# Nanobody edits against MJ0688

The site on UPF0146 protein MJ0688 from Methanocaldococcus jannaschii posed a mixed chemical problem: its loops and strands set greasy leucine and methionine side chains among exposed backbone groups and charged residues, many of them basic. A binder had to cover the nonpolar surface without leaving polar groups buried and unpaired.

Target sequence: MNVKIIVEFIKKFAEENNCKKIAEIGIGFKFDVARELSKYFDLIAIDINEKAIEKAKLLGLNAYKDDLFNPNISLYKNIDLIYSIRPPRDLQPYILDLSKKVNANLIIRPLLNEMPIKELKLKNYKGEVFYIKEKQI

Starting nanobody (VHH): QVQLVESGGGLVQAGGSLRLSCAASGFTFSSYAMGWYRQAPGKQRELVAAISSGGDTRYADFVKGRFTISRGNAKNTVYLQMNSLSVEDTAVYYCVTETYTEGWDTTDYWGQGTQVTVSS

Here is the predicted structure of the unmutated complex.
């Protein structure tokens, strides 16, 4: 997993789609992407694990606990882009549904060669593969 | 020790066909998704096709129905059937997987690649 390429793709995509507020869903204990992107965007970090959220806050991230199987929709008000890096397979349909409910762009970077929901468009970028949905106007 | 060994590349005329094979060892093959990537001269490597552990497939847009990925779990082998080849398909083709290590960490493994050259 190339953190520099992932940051570059998400930043480029967000800029091309005029995104200002973005959310990382399922951040866990891997903060490098969110810390870089928070320099350019109004970023929130989301996980169900309270210890992950506590660590994210200590590192200066704006982080919230949420259960994506029953999400607090108000957390995502005005979010332009949701992205998730290697989300669990059973969580991915719920991430997609959330992105539709709040009309946000979506980026998923699954485990290499794993496929999220077929509705998402595959994009090759510098040896990484992303799956995207653009929001509706 | 994880090993991925590609075979089946070569020189073929435009419109022709090739079948690539990738023999895998050193991990539980049936538990992981497998993929074919390619890198053309002066270009960056890109996904061609992927197949899940359950046999679901996904293709890059440029494939346009011309290639078929498949797997034989009993033989620890993934295949790429390439039909209607064009000069733009000239590249080194790599067999690739990403596996979990400890915790949420992962390691990706690449074969050494097999050259496909399509002449006009």
């Amino acid at each position: 997993m190339n953190v520099k390429i992932i940051v570059e793709f998400i930043k480029k995509f967000a800029e091309e789609n005029n995104c200002k507020k973005i959310a990382e869903i399922g951040i866990g204990f891997k903060f490098d992407v969110a810390r870089e992107l928070s320099k350019y965007f109004d970023l929130i970090a989301i996980d169900i694990n309270e210890k992950a959220i506590e660590k994210a806050k200590l590192l200066g991230l704006n982080a919230y606990k949420d259960d994506l199987f029953n999400p607090n929709i108000s957390l995502y008000k005005n979010i332009d882009l949701i992205y998730s890096i290697r989300p669990p397979r059973d969580l991915q349909p719920y991430i997609l549904d959330l992105s539709k409910k709040v009309n946000a762009n979506l980026i998923i970077r699954p485990l290499l060669n794993e496929m999220p929901i077929k509705e998402l468009k595959l994009k090759n970028y510098k040896g990484e593969v992303f799956y995207i949905k653009e929001k509706q106007i | 020790q994880v090993q991925l060994v590609e075979s089946g590349g070569g020189l073929v005329q435009a419109g022709g066909s090739l079948r690539l094979s990738c023999a895998a060892s050193g991990f539980t093959f049936s538990s992981y998704a497998m993929g074919w990537y390619r890198q053309a001269p002066g270009k960056q490597r890109e996904l061609v096709a992927a197949i899940s552990s359950g046999g679901d497939t996904r293709y890059a847009d440029f494939v346009k129905g011309r290639f078929t990925i498949s797997r034989g779990n009993a033989k620890n082998t993934v295949y790429l059937q390439m039909n209607s080849l064009s000069v733009e398909d000239t590249a080194v083709y790599y067999c690739v997987t990403e596996t979990y290590t400890e915790g949420w960490d992962t390691t990706d493994y690449w074969g050494q690649g097999t050259q496909v050259t399509v002449s006009s």

All structures, and all verdicts on whether binding rose, fell or held, were computed rather than measured. Numbering is sequential along each chain and follows no antibody scheme. Residues belong to the binder unless marked as the target's.

1. The first mutant was D61S/V96A. Framework D61 grazed target K121, and the backbone of V96 in CDR3 hydrogen-bonded to target N113. The complex was predicted to be tighter than with the starting design, and both edits were kept. A96 retained the bond, S61 had no lasting contact, and Y37 gained a hydrogen bond to target N113. A smaller residue at 96 may have helped that asparagine settle, though the edits were not separated.

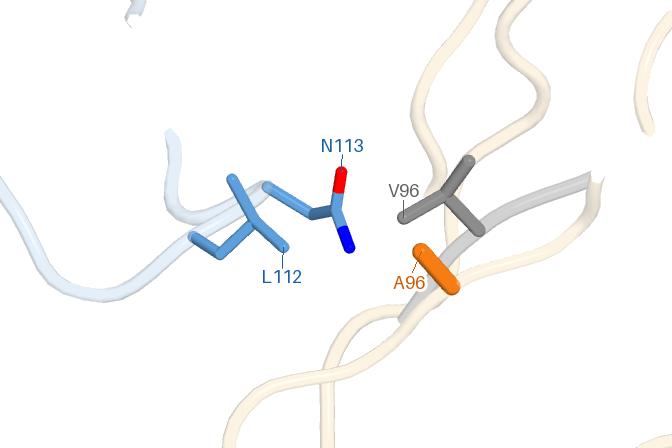
V96A is shown beside target L112 and N113, with the old side chain gray, the new one orange and target residues blue. The close-ups each come from a single predicted structure, whose polar contacts are dashed; the description keeps to bonds found in a majority of the models.

2. In M34Q/T106R, CDR1 M34 had only brushed target N113, whereas CDR3 T106 had hydrogen-bonded to target R86 and packed against it and target L111. With these edits introduced, predicted binding weakened, and they were dropped. Q34 remained peripheral, and R106 kept only the contact with target L111. Placing one arginine near another plausibly added repulsion to the cost of the lost bond.

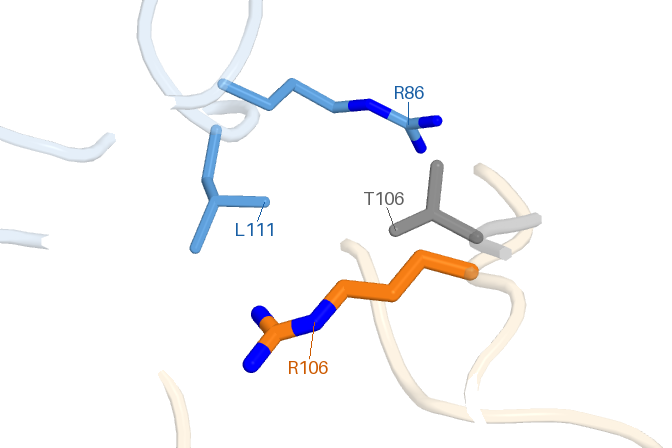
T106R is shown with target R86 and L111.

3. S61K replaced a framework serine that had no stable target contact. Swapped into the best design so far, it left predicted binding about the same and was not kept. The lysine found no partner either, suggesting a tolerant position, although some contacts rearranged elsewhere.

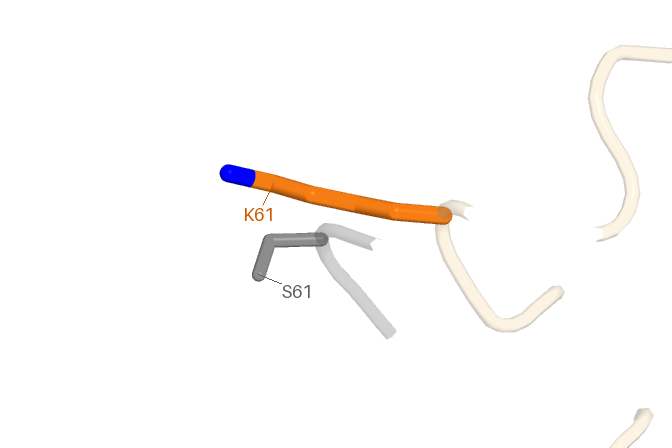
S61K is shown with no target residue near enough to draw.

4. D56E/S61D lengthened a CDR2 acid that skimmed target M115 and restored aspartate at the noncontacting position 61. The expected effect on affinity was slightly beneficial, and both edits were carried forward. E56 lightly touched target M115 and K118, and D61 grazed target K121. Weak attraction between these acids and lysines could account for the small gain.

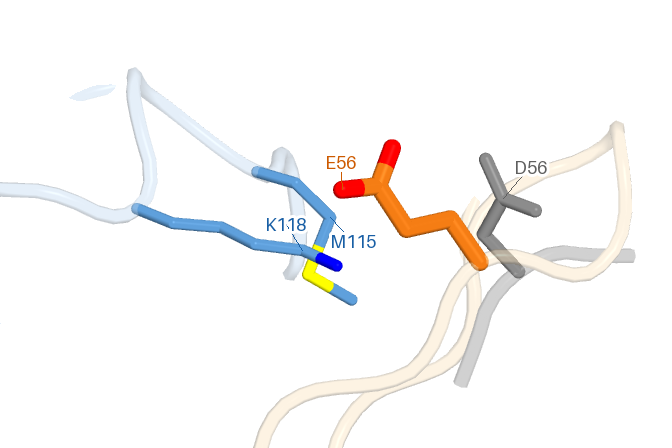
D56E is shown with target M115 and K118.

5. M34E/I51M altered two marginal contacts, M34 with target N113 and CDR2 I51 with target M115. The modelled complex was about as tight as with the best design so far, which stayed in place. Both new residues remained marginal. The backbones of A33 and G35 gained hydrogen bonds to target N113 while L47 lost its packing against target L122, changes that may have offset each other.

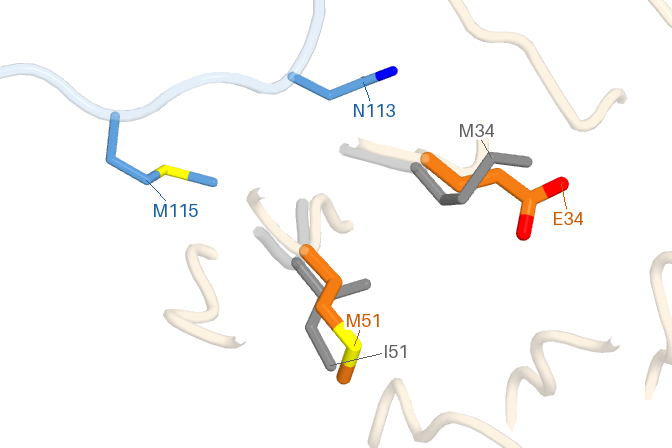
I51M and M34E are shown with target N113 and M115.

6. M34N/E56W replaced residues lying loosely against the target, M34 at target N113 and E56 at target M115 and K118. Once the pair was introduced, computed binding weakened, and it was discarded. W56 packed against target P116 and L122, N34 brushed target L112, and the nanobody adopted a different pose. The bulky ring may have gained its contacts at the expense of the earlier fit.

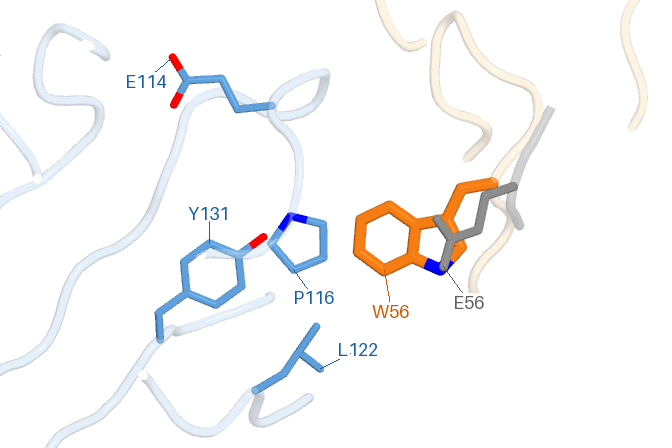
E56W is shown with target E114, P116, L122 and Y131, the old binder overlaid on the new pose.

7. S52D/K64E changed CDR2 S52, which grazed target M115, and framework K64, which made no persistent contact. Placed in the best design so far, the edits boosted predicted binding and were retained. D52 formed a salt bridge with target R89 and packed against target M115, while E64 stayed out of contact. The bridge offered a likely explanation, although a more negative binder may also have suited this basic site.

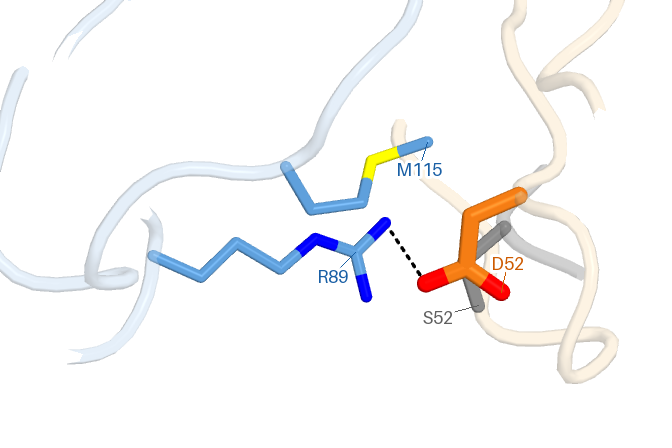
S52D is shown with target R89 and M115.

8. E56W/R58Y/W104I/D105T spanned CDR2 and CDR3. E56 had skimmed target M115, and R58 had packed against target M115 and Y131 while hydrogen-bonding to the backbone of target L120. W104 had rested on target F29, and D105 had formed a salt bridge with target K30. The predicted effect on affinity was detrimental, so none was kept. W56 found no steady partner, Y58 lay against target M115 and L122, and I104 engaged target K30, which T105 merely grazed. The new contacts apparently failed to repay the lost polar interactions.

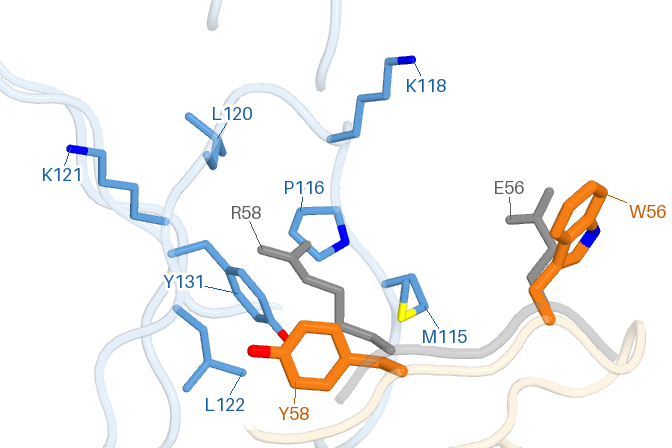
R58Y and E56W are shown with target residues including M115, L120, L122 and Y131.

9. S31Y/D52S/W104Y replaced a noncontacting CDR1 serine, the aspartate paired with target R89, and the tryptophan on target F29. The modelled complex was probably looser than with the best design so far, and the mutant was set aside. Y31 made no stable contact, while S52 and Y104 only brushed target M115 and R86, respectively. Reduced packing may have mattered, even though E56 took over the salt bridge.

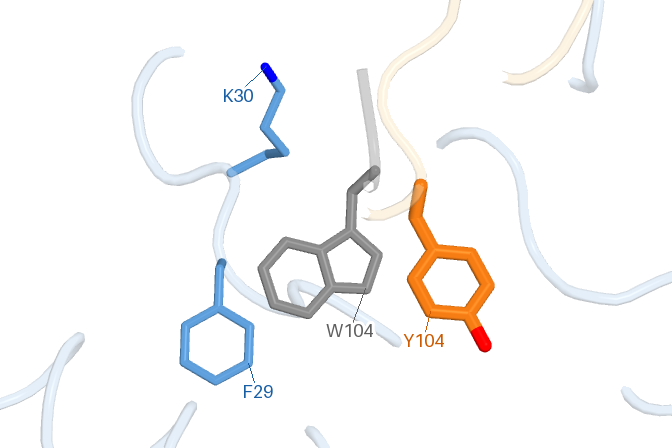
W104Y is shown with target F29 and K30.

10. D52T/W104Y/D108Y again changed the partners of target R89 and F29, along with CDR3 D108, which hydrogen-bonded to the backbone of target M1 but sat near the like-charged target E128. With these edits, binding was expected to stay about the same, and they were not adopted. T52 packed against target N113 and M115, Y104 lay on target F29, and Y108 grazed target R109 and L112. Relief of repulsion may have balanced the lost salt bridge.

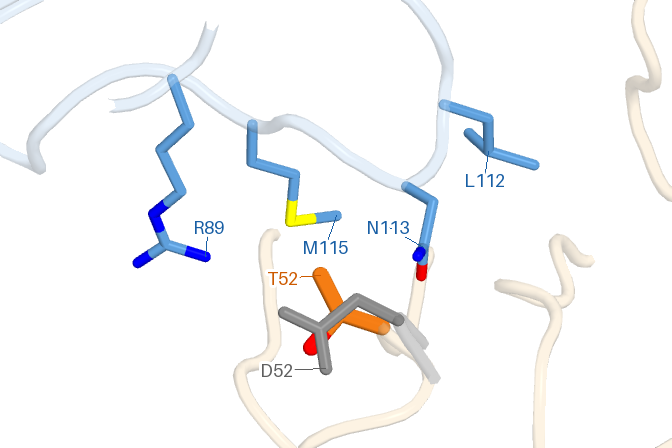
D52T is shown with target R89, L112, N113 and M115.

11. A50N/D52S/A96Y/D108I enlarged two alanines that contacted target N113, in CDR2 and CDR3, and removed the acids bonded to target R89 and M1. Swapped into the best design so far, the set greatly impaired predicted binding and was rejected. No reliable pose emerged, so contacts could not explain the result. Crowding around target N113 was one possibility.

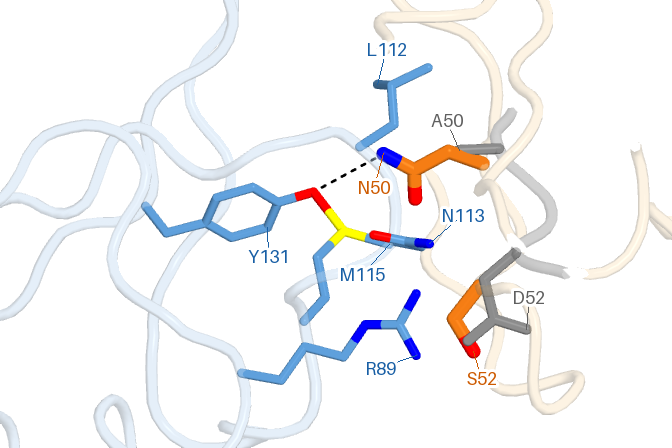
A50N and D52S are shown with target R89, L112, N113, M115 and Y131.

12. D52Y/W104Y/T106D/D108Y replaced residues that contacted target R89, F29, R86 and M1, respectively. The computed effect on affinity was strongly beneficial, and all four edits were carried forward. In a shifted pose, Y52 packed against target M115 and P116, and Y108 packed against target L112 and hydrogen-bonded to its backbone. D106 lay against target L111, while Y104 had no steady contact. Tyrosine's ring and hydroxyl plausibly suited this loop's nonpolar side chains and exposed backbone. Because mutant 10 also carried W104Y/D108Y, the gain seemed to need Y52, D106 or both.

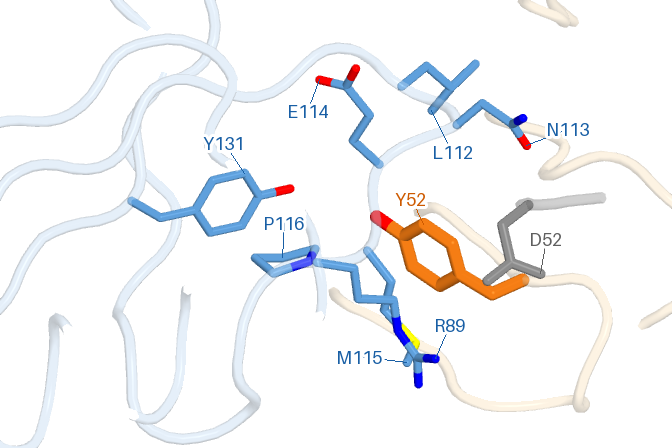
D52Y is shown with target R89, L112 through P116, and Y131.

13. Y52W/R58E/A96K changed the tyrosine on target M115 and P116, an arginine now contacting target P116 and K118, and an alanine grazing target L112. The complex was predicted to be far looser than with the best design so far, and the edits were dropped. The binder could not be placed with confidence, leaving the cause uncertain. Losing R58's hydrogen bond to the target backbone or burying a lysine at 96 could have contributed.

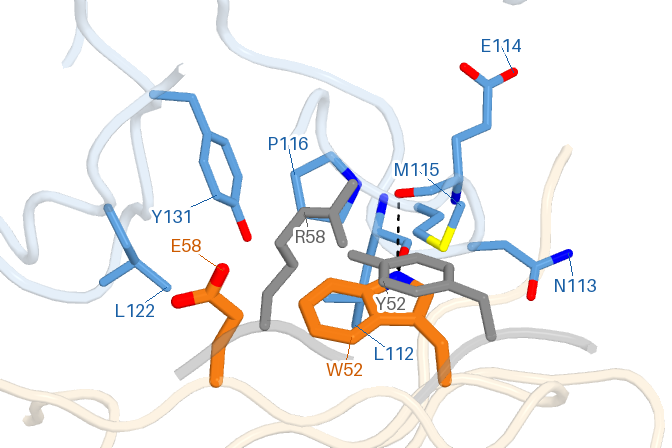
Y52W and R58E are shown with target L112 through P116, L122 and Y131.

14. Y52L/T97K replaced the same tyrosine and a CDR3 threonine that lightly touched target L112. With both introduced, modelled binding weakened sharply, and neither was kept. L52 packed against target N113 and M115 but no longer P116, K97 found no lasting partner, and A33 lost its packing on target L112 and its backbone bond to target N113. Leucine may have lacked the ring's reach, though the added positive charge could also have been responsible.

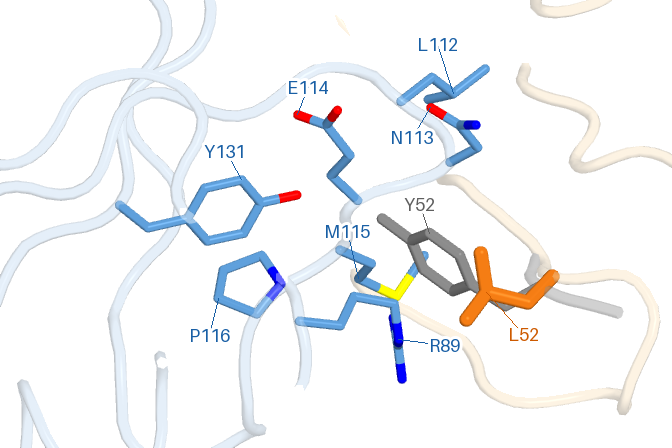
Y52L is shown with target R89, L112 through P116, and Y131.

The best design overall was mutant 12, which had a confidently modelled interface and was predicted to bind far better than the start. Its accumulated edits were S52Y/D56E/K64E/V96A/W104Y/T106D/D108Y.

Final sequence: QVQLVESGGGLVQAGGSLRLSCAASGFTFSSYAMGWYRQAPGKQRELVAAIYSGGETRYADFVEGRFTISRGNAKNTVYLQMNSLSVEDTAVYYCATETYTEGYDDTYYWGQGTQVTVSS

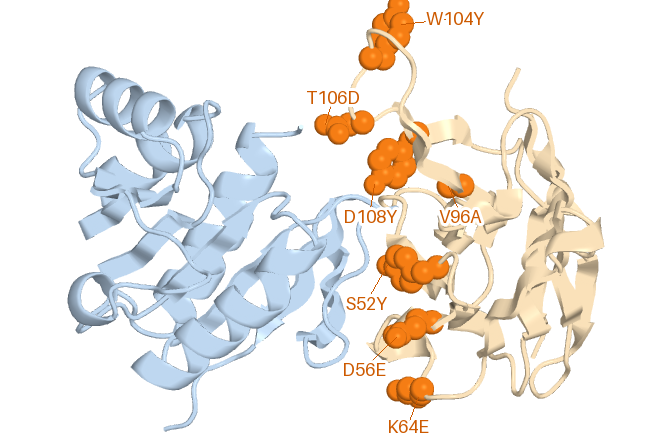
The final complex is shown with the target pale blue, the binder pale orange and side chains that differ from the start as orange spheres.

The predictions favored a binder that enclosed the target loop from L111 to P116, using tyrosines at 52 and 108 for packing and A33, R58 and E98 for hydrogen bonds. Framework L47 supplied a nonpolar contact with target L122 and V129, flanked by polar Q44 and E46. Acids suited the basic rim, where D61 paired with target K121 and D105 with target R86. The predictions disfavored mutants with large residues at 96, replacements of R58, or added positive charge at 97 or 106, although each of those edits was tried only alongside others.